# Antibody mutations at the surface of an MmcQ/YjbR protein

The target was a bacterial DNA-binding protein of the MmcQ/YjbR family: MNIETLQTICSAFPKVTEDIKWGDHLCFLIGEKMFCVGSLSTNFTCSFKASDEDFVTLTERPSIIPAPYMARHKWVLIEEPSALTLQEWEFYVTKSYQLVKSKLPKKYQ

The starting binder was an antibody Fv, made of heavy-chain and light-chain variable domains: VH: QVQLVQSGAEVKKPGASVKVSCKAFGYTFTTELTHWVRQAPGQGLEWVGWIYGYNGKTNYAQKFQGRVTMTRDTSISTAYMELSRLRSDDTAVYYCARADSDYEEFDIWGQGTMVTVSS VL: DIQMTQSPSSVSASVGDRVTIACRASESVGKDLNWYQQRPGKAPQLLIYAASTLQSGVPSRFSGSGSGTDFTLTINSLQPEDFATYYCQQYRYPPSTFGGGTKLEIK

Predicted structure:
């Protein structure tokens, strides 16, 4: 997992846009709301929204913590690529997209 | 009630260190960043850095690298900022603040701690 | 670092006046801009985030506009409690930086 693979996953979702925030983070958005954020630094990190259940189970795993700024909204920070398998990356990033999209106006449904 | 309460004013000589405390009430300290921002008399605001309550990770403004140390004690929901090798131009009110997670807006501020550095 | 320039540095106005305060960034910051009010002897308080969104509890006489490099805070029908210093802040690029402030004084 790296920023290019993350971008490939996120760009496959309908109506996704990108923005660079904080100087070195690639943000993936649906309806002007972020659902996934990957670092552009040499040490890849990524944060995304989790369900209440997944937030608890994921943050019990090594190298996965409540995301700074976003923990109140059940975002997690994956501190290294190996903290998730590729199948888990695809699953949780997809679920984050769906969670954020579900709270948007109907035109984004 | 959500608030941040800081330690009292300090008077220091050049070359000394100061440690300011910031106690959080009414929210979960361990899932939040605590920011530090200072304001010299009659001047604007300057960001110093932050500490994450969860794991104690810090991020300091480049200007303060090597002179500032931020720590926390999760058992009492308290963040600390220590500034060493004080100079007269470190004279300022030092604020702690919590940001809203979406936009780095500081929605909760401590009352401020005046640090005076004089010879 | 992104330089934030506020103008004017001070303004005198009367209760009921309309006042406009400008903030300019040295590079585009998109809409990643906040406005704060600071009354004498008090900590700053958030007024507006994301360039134009009012913080909860802020009166509707305050509004923000702009994107990119040029931003404006407008206060319609000034009230006595509005005489304070106002700061803009960008958060698009670390370090987050503040403008130098605009002091709004009673005429």
């Amino acid at each position: 997992m790296n920023i290019e693979t993350l971008q490939t996953i996120c760009s496959a979702f309908p109506k996704v846009t990108e923005d660079i925030k904080w100087g070195d983070h690639l943000c993936f958005l649906i309806g002007e709301k972020m659902f996934c954020v990957g670092s552009l630094s040499t040490n890849f990190t990524c944060s995304f929204k989790a369900s209440d259940e997944d937030f608890v189970t994921l943050t019990e795993r090594p190298s996965i913590i409540p995301a700074p700024y976003m923990a109140r909204h059940k975002w997690v920070l994956i501190e290294e690529p190996s903290a998730l398998t590729l199948q888990e990356w695809e699953f949780y990033v997809t679920k984050s997209y769906q969670l954020v999209k579900s709270k948007l106006p109907k035109k984004y449904q | 009630q959500v608030q941040l309460v800081q330690s009292g004013a300090e008077v220091k000589k050049p070359g000394a260190s100061v440690k300011v405390s910031c106690k959080a009430f009414g929210y979960t300290f361990t899932t939040e960043l605590t920011h530090w921002v200072r304001q010299a008399p009659g001047q604007g605001l300057e960001w110093v850095g932050w500490i994450y309550g969860y794991n104690g990770k810090t991020n300091y403004a480049q200007k303060f690298q090597g002179r500032v140390t931020m720590t926390r004690d999760t058992s009492i929901s308290t963040a600390y900022m220590e500034l060493s090798r004080l100079r007269s131009d470190d004279t300022a009110v030092y604020y702690c603040a919590r940001a809203d997670s979406d936009y780095e807006e500081f929605d909760i501020w401590g009352q401020g701690t005046m640090v005076t550095v004089s010879s | 670092d992104i330089q934030m320039t506020q103008s004017p540095s001070s303004v005198s106005a009367s209760v009921g006046d309309r006042v406009t305060i400008a903030c300019r960034a040295s590079e585009s910051v998109g809409k990643d801009l906040n406005w704060y009010q600071q009354r004498p002897g008090k900590a700053p308080q958030l007024l507006i985030y994301a360039a134009s969104t009012l913080q909860s509890g802020v009166p509707s006489r305050f509004s923000g506009s702009g994107s990119g490099t040029d931003f404006t805070l407008t206060i319609n029908s000034l009230q006595p409690e509005d005489f304070a210093t106002y700061y803009c802040q960008q958060y698009r690029y670390p370090p987050s930086t503040f403008g130098g402030g605009t002091k709004l004084e009673i005429k």

The site included two stretches of the target. One, from Ile65 to His73, presented two prolines, the ring of Tyr69 and the positive charge of Arg72 to the heavy chain. The other, from Asp19 to Gly23, included Lys21 and Trp22 and faced the light chain.

All structures here were computed, and every verdict on binding came from a prediction about the interface, with nothing measured. Residues are numbered sequentially along each chain rather than by an antibody convention.

## Heavy-chain S101V

The first candidate put valine in place of heavy-chain Ser101, a CDR-H3 residue hydrogen-bonded to target His73. The result was a predicted loss, so the starting design remained the running best. The variant could not be placed reliably on the target. Valine lacks a hydroxyl and branches close to the backbone, and that bulk may have suited the loop poorly.

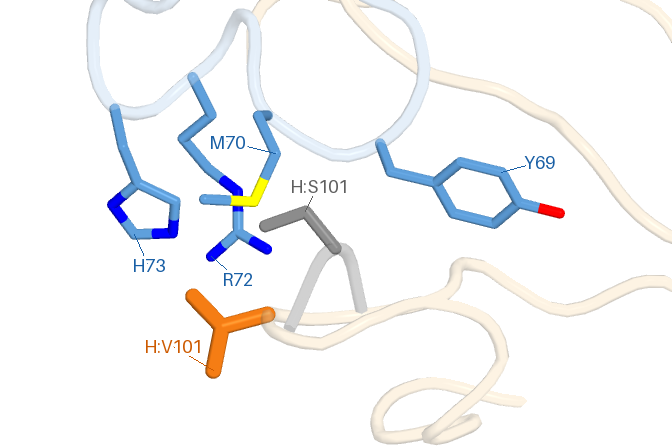
Heavy-chain S101V is shown with the old side chain in gray, the new one in orange, and target Tyr69, Met70, Arg72 and His73 in blue. In every panel, a dashed line is a polar contact in that particular model; the text counts only contacts that most of the models share.

## Heavy-chain N55G

Heavy-chain Asn55 in CDR-H2, which only grazed target Ile65, was changed to glycine. The calculation strongly disfavored this candidate and gave it no dependable binding geometry. So small a contact does not explain the result, though glycine may have loosened the loop.

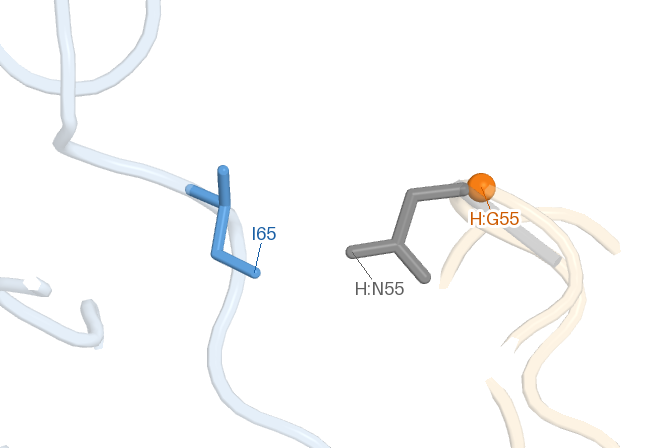
Heavy-chain N55G appears beside target Ile65.

## Heavy-chain Y52M

In the same loop, heavy-chain Tyr52 lay against target Pro68 and hydrogen-bonded to the backbone of Pro66. Replacing it with methionine was predicted to be severely damaging. No trustworthy complex emerged, but methionine has neither a flat ring to lay against proline nor a hydroxyl, and either could have mattered.

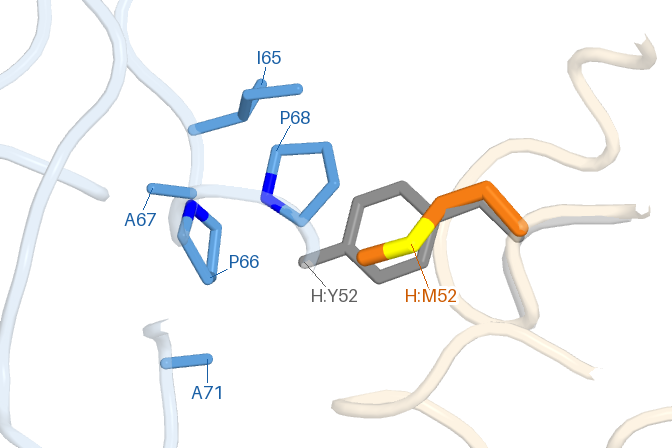
Heavy-chain Y52M is overlaid on the earlier pose, near target Pro66, Ala67 and Pro68.

## Light-chain R92D

This mutation reversed a charge in CDR-L3. Light-chain Arg92 formed a salt bridge with target Asp19 and hydrogen bonds with the backbone of Ile20, Trp22 and Gly23, although it also sat near the positive Lys21. A large predicted loss followed, with the binding orientation left uncertain. Aspartate probably turned attraction to target Asp19 into repulsion, and its side chain could not donate hydrogen bonds as arginine's did.

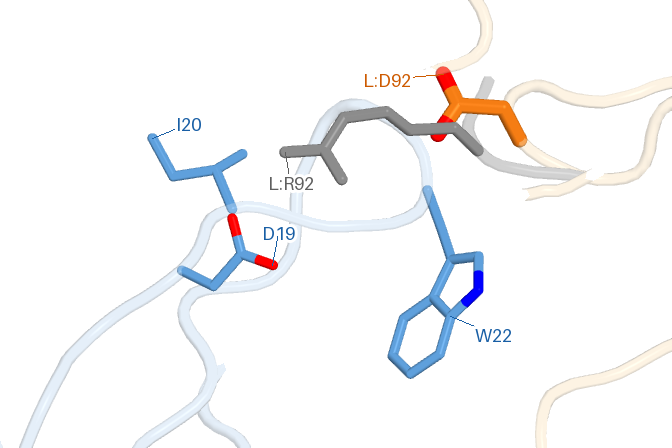
Light-chain R92D is drawn with target Asp19, Ile20 and Trp22.

## Heavy-chain Y54I

Isoleucine replaced heavy-chain Tyr54, which rested on target Ile65 and Pro66 from CDR-H2. This candidate was heavily disfavored by the calculation, and its contacts could not be assigned with confidence. The patch may have needed the breadth and reach of an aromatic ring more than hydrophobicity alone.

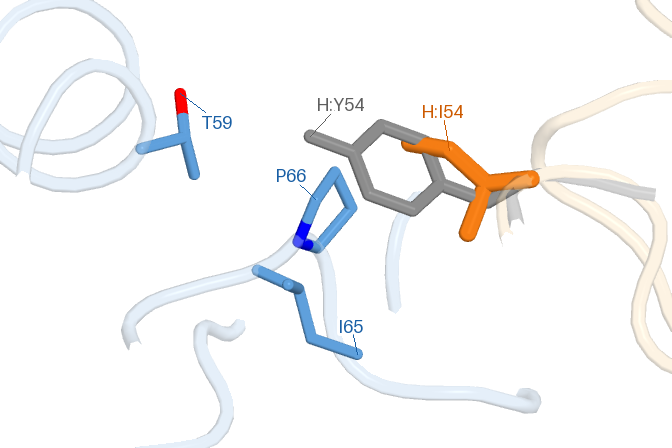
Heavy-chain Y54I is overlaid on the earlier pose, beside target Thr59, Ile65 and Pro66.

## Heavy-chain D102E

Heavy-chain Asp102 in CDR-H3 made only glancing contact with target Met70. Lengthening it to glutamate brought a predicted gain, and this candidate became the running best. Glu102 fitted against target Trp22, Met34, Tyr69 and Met70, while its backbone hydrogen-bonded to Trp22. Since the charge was unchanged, the benefit probably came from reach, with one extra methylene helping the residue span both stretches of the site.

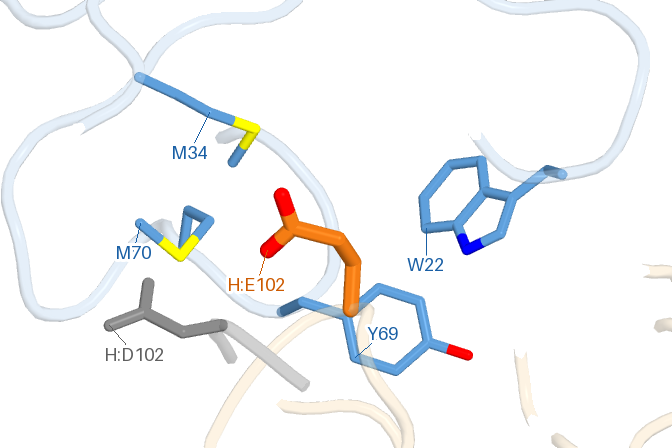
Heavy-chain D102E is shown among target Trp22, Met34, Tyr69 and Met70, with the old binder overlaid on the new pose.

## Light-chain D32Q

With heavy-chain D102E in place, glutamine replaced light-chain Asp32, the CDR-L1 salt-bridge partner of target Lys21. The mutation was predicted to be damaging and was dropped. Gln32 still touched target Lys21 and hydrogen-bonded to the backbone of Ile20, but these neutral contacts apparently did not make up for the charge pair.

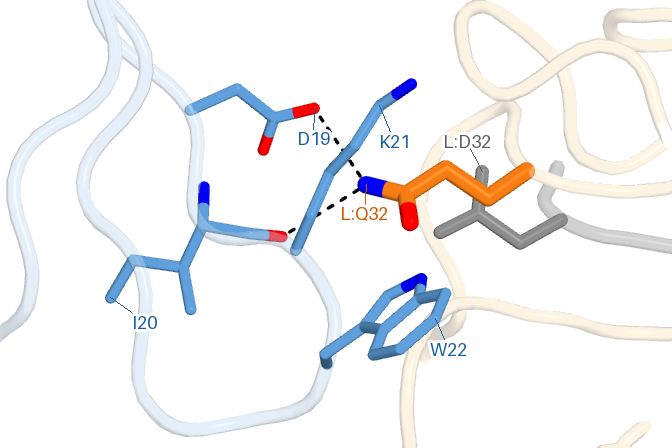
Light-chain D32Q appears with target Asp19, Ile20, Lys21 and Trp22.

## Heavy-chain E104M

Heavy-chain Glu104 in CDR-H3 leaned on target Tyr69 and hydrogen-bonded to it. Methionine here was predicted to be tolerated, with no clear change, and the running best kept glutamate. Met104 retained the packing without the hydrogen bond, while heavy-chain Glu102 lost its own contact with that tyrosine. The bond from Glu104 therefore seemed to contribute little overall.

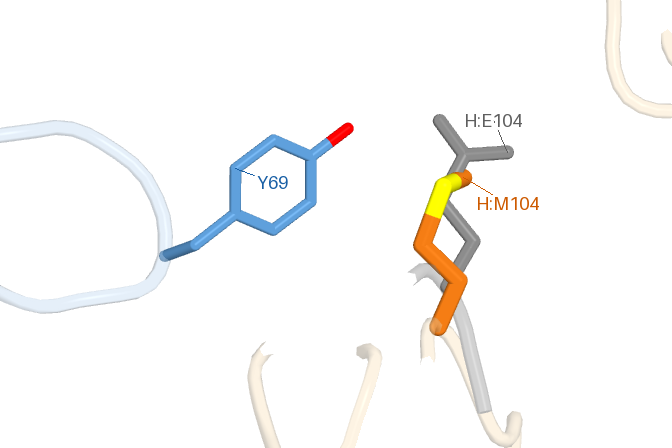
Heavy-chain E104M is drawn next to target Tyr69.

## Heavy-chain T31L

In CDR-H1, heavy-chain Thr31, which touched target Ala71, became leucine. The calculation favored the mutation, and it joined D102E in the running best. Leu31 contacted target Pro66 as well as Ala71, suggesting that the longer side chain covered more of this nonpolar patch.

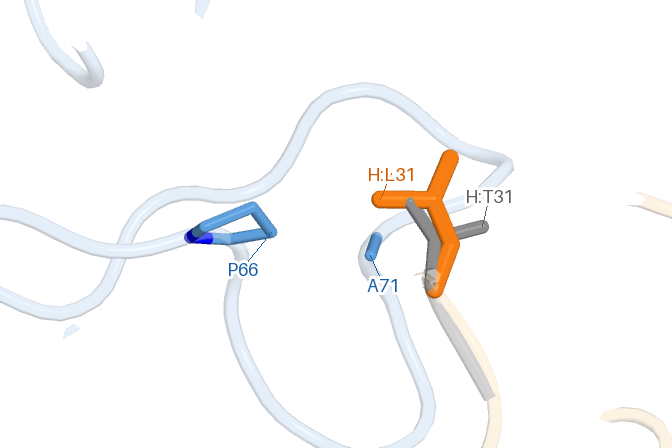
Heavy-chain T31L is shown with target Pro66 and Ala71.

## Heavy-chain E32W

The neighboring heavy-chain Glu32 held a salt bridge with target Arg72. Exchanging it for tryptophan produced a large predicted loss, so glutamate stayed. Trp32 lay against the arginine without balancing its charge. Heavy-chain Ala99 also lost its backbone hydrogen bond to target Arg72, and heavy-chain His35 its packing against target Tyr69. A new backbone bond from heavy-chain Ser101 to that tyrosine apparently could not offset the missing salt bridge and these shifts.

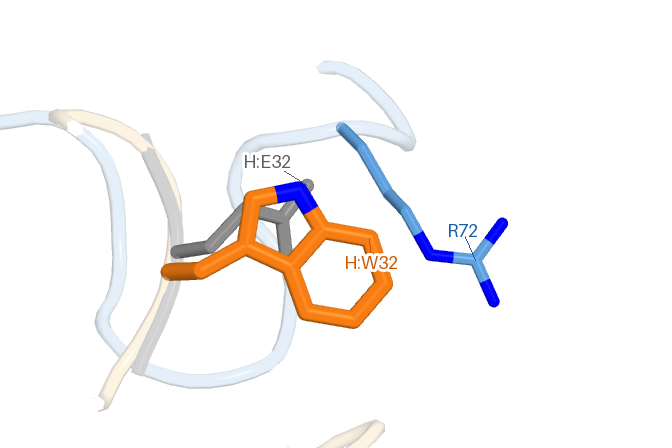
Heavy-chain E32W appears beside target Arg72.

## Heavy-chain E104R

This candidate reversed the charge of heavy-chain Glu104, still packed against and hydrogen-bonded to target Tyr69. Arginine was predicted to be advantageous and was carried forward with T31L/D102E.

Arg104 reached both Trp22 and Tyr69 of the target. Elsewhere, heavy-chain His35 and Ser101 gained hydrogen bonds to target Tyr69, and heavy-chain Asp100 gained one to target His73, while the backbones of heavy-chain Ala99 and Asp100 let go of target Arg72. Arginine's long chain and flat, positive tip suit aromatic neighbors, a plausible source of the gain, although the rearranged bonds may have shared in it.

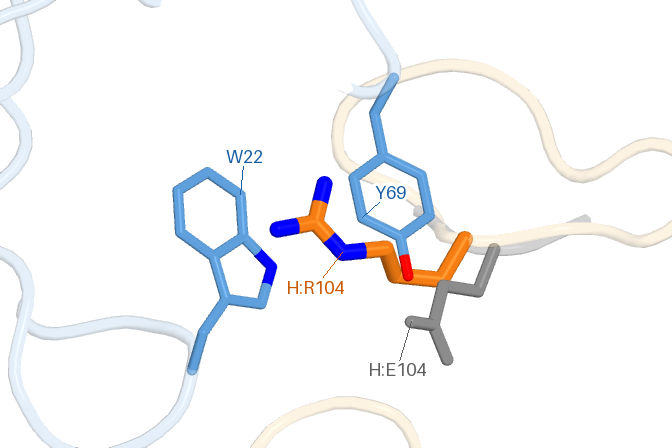
Heavy-chain E104R is drawn with target Trp22 and Tyr69.

## Heavy-chain S101G

Heavy-chain Ser101 now met target Tyr69 through a hydrogen bond between their backbones. Trimming it to glycine was predicted to be roughly neutral, and the running best stood. Gly101 kept that bond, though heavy-chain Glu102 no longer packed against target Trp22. The hydroxyl seemed dispensable in this background, hinting that valine's earlier trouble lay partly in its shape.

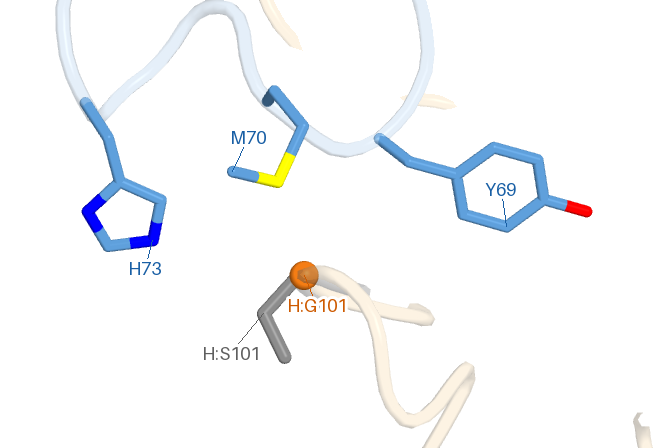
Heavy-chain S101G is shown near target Tyr69, Met70 and His73.

## Heavy-chain L33N

Heavy-chain Leu33 in CDR-H1 nestled against target Pro68 and Tyr69. Asparagine, similar in shape but polar, was disfavored by the calculation and was not kept. Asn33 still touched target Tyr69 and hydrogen-bonded to its backbone, but no longer packed against Pro68. Heavy-chain Tyr103 gained a hydrogen bond to target Lys33, while heavy-chain Glu102 lost its bond to target Trp22. The nonpolar fit was probably worth more than the added polar contacts.

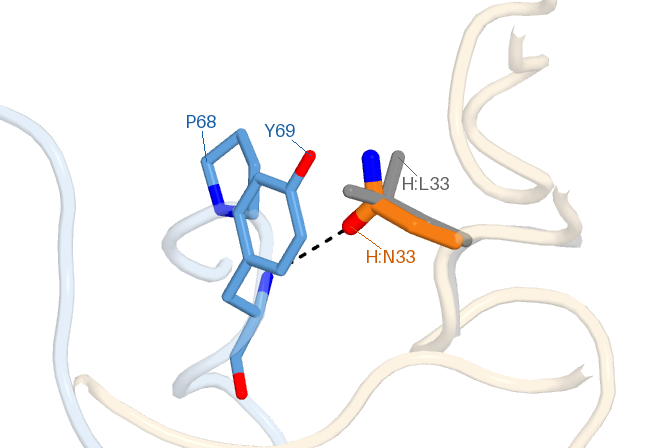
Heavy-chain L33N appears with target Pro68 and Tyr69.

## Heavy-chain L33W

Tryptophan was next to replace heavy-chain Leu33 against target Pro68 and Tyr69. The predicted loss was large, and leucine remained. Without a credible model of the complex the cause was uncertain, but the double ring may have been too big for the space.

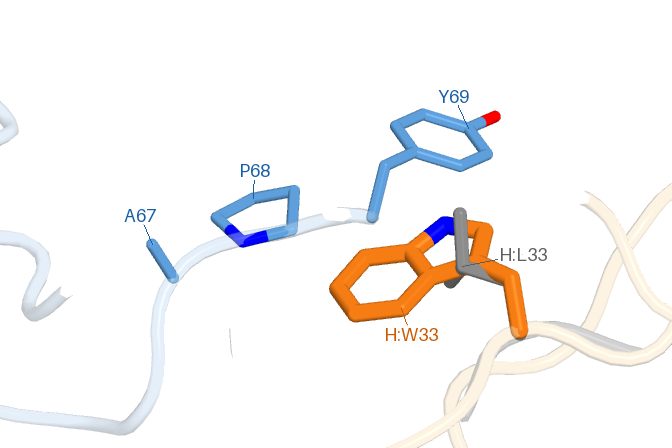
Heavy-chain L33W is drawn beside target Ala67, Pro68 and Tyr69.

## Heavy-chain R104L

Heavy-chain Arg104, in contact with target Trp22 and Tyr69, was mutated to leucine. This was predicted to be damaging, so the running best kept arginine. Leu104 touched only the tyrosine, and the nearby CDR-H3 hydrogen bonds returned to their earlier pattern. Glutamate, methionine and leucine had all failed to pack against target Trp22, supporting the idea that arginine's advantage involved engaging both rings.

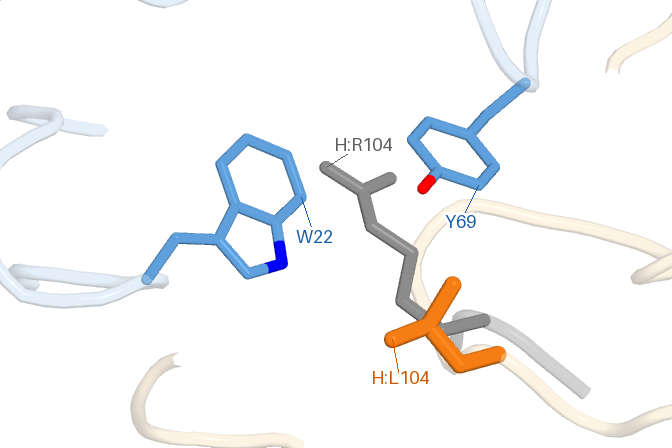
Heavy-chain R104L is shown with target Trp22 and Tyr69.

## Heavy-chain A99P

Proline replaced heavy-chain Ala99, which sat against target Tyr69 near the start of CDR-H3. The outcome was a predicted gain, making this candidate the running best. Pro99 kept the tyrosine contact and restored a backbone hydrogen bond to target Arg72, against which heavy-chain Arg98 and Asp100 now also packed. Proline restricts backbone rotation and may have held the loop in a shape suited to both target residues.

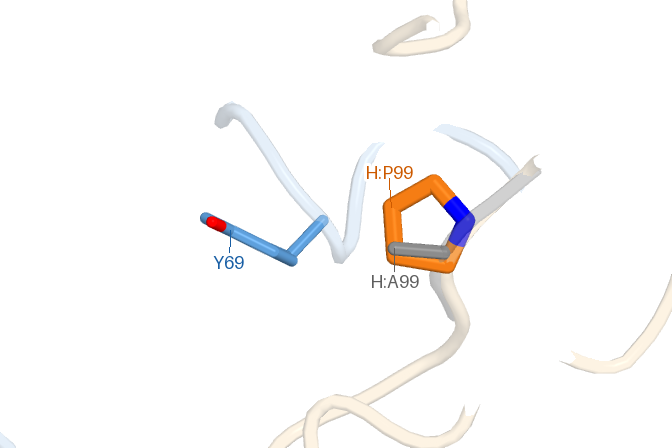
Heavy-chain A99P appears next to target Tyr69.

## Heavy-chain T31L/A99P/D102E/E104R

The best design overall carried these four heavy-chain mutations and an unchanged light chain. Its interface was modelled with confidence, and it showed a large predicted gain over the start.

Its sequence was: VH: QVQLVQSGAEVKKPGASVKVSCKAFGYTFTLELTHWVRQAPGQGLEWVGWIYGYNGKTNYAQKFQGRVTMTRDTSISTAYMELSRLRSDDTAVYYCARPDSEYREFDIWGQGTMVTVSS VL: DIQMTQSPSSVSASVGDRVTIACRASESVGKDLNWYQQRPGKAPQLLIYAASTLQSGVPSRFSGSGSGTDFTLTINSLQPEDFATYYCQQYRYPPSTFGGGTKLEIK

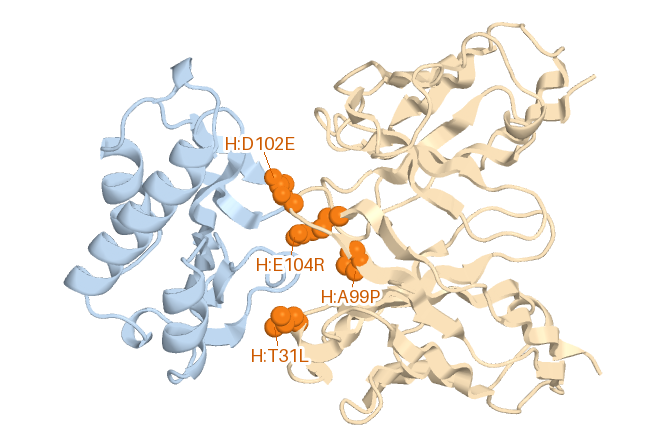
The whole final complex is shown with the target in pale blue, the binder in pale orange and the side chains of heavy-chain T31L/A99P/D102E/E104R as orange spheres.

## What this target wants from a binder

Along target Ile65 to Ala71, the predictions favored close, largely nonpolar coverage, with tyrosines at heavy-chain positions 52 and 54 and leucines at 31 and 33. In heavy-chain CDR-H3, they favored a rigid proline at 99, a small residue at 101, and side chains able to reach target Trp22: glutamate at 102, which also touched target Met34, and arginine at 104, which also touched target Tyr69.

Around this core, the preferred designs paired the target's charges. Light-chain Arg92 met target Asp19, light-chain Asp32 met target Lys21, and heavy-chain Glu32 met target Arg72, joined in the final model by heavy-chain Asp100 and Asp107, which were never varied.

The predictions argued against breaking the three tested salt bridges, removing either CDR-H2 ring, or giving the heavy chain glycine at 55, valine at 101, or a polar or oversized side chain at 33.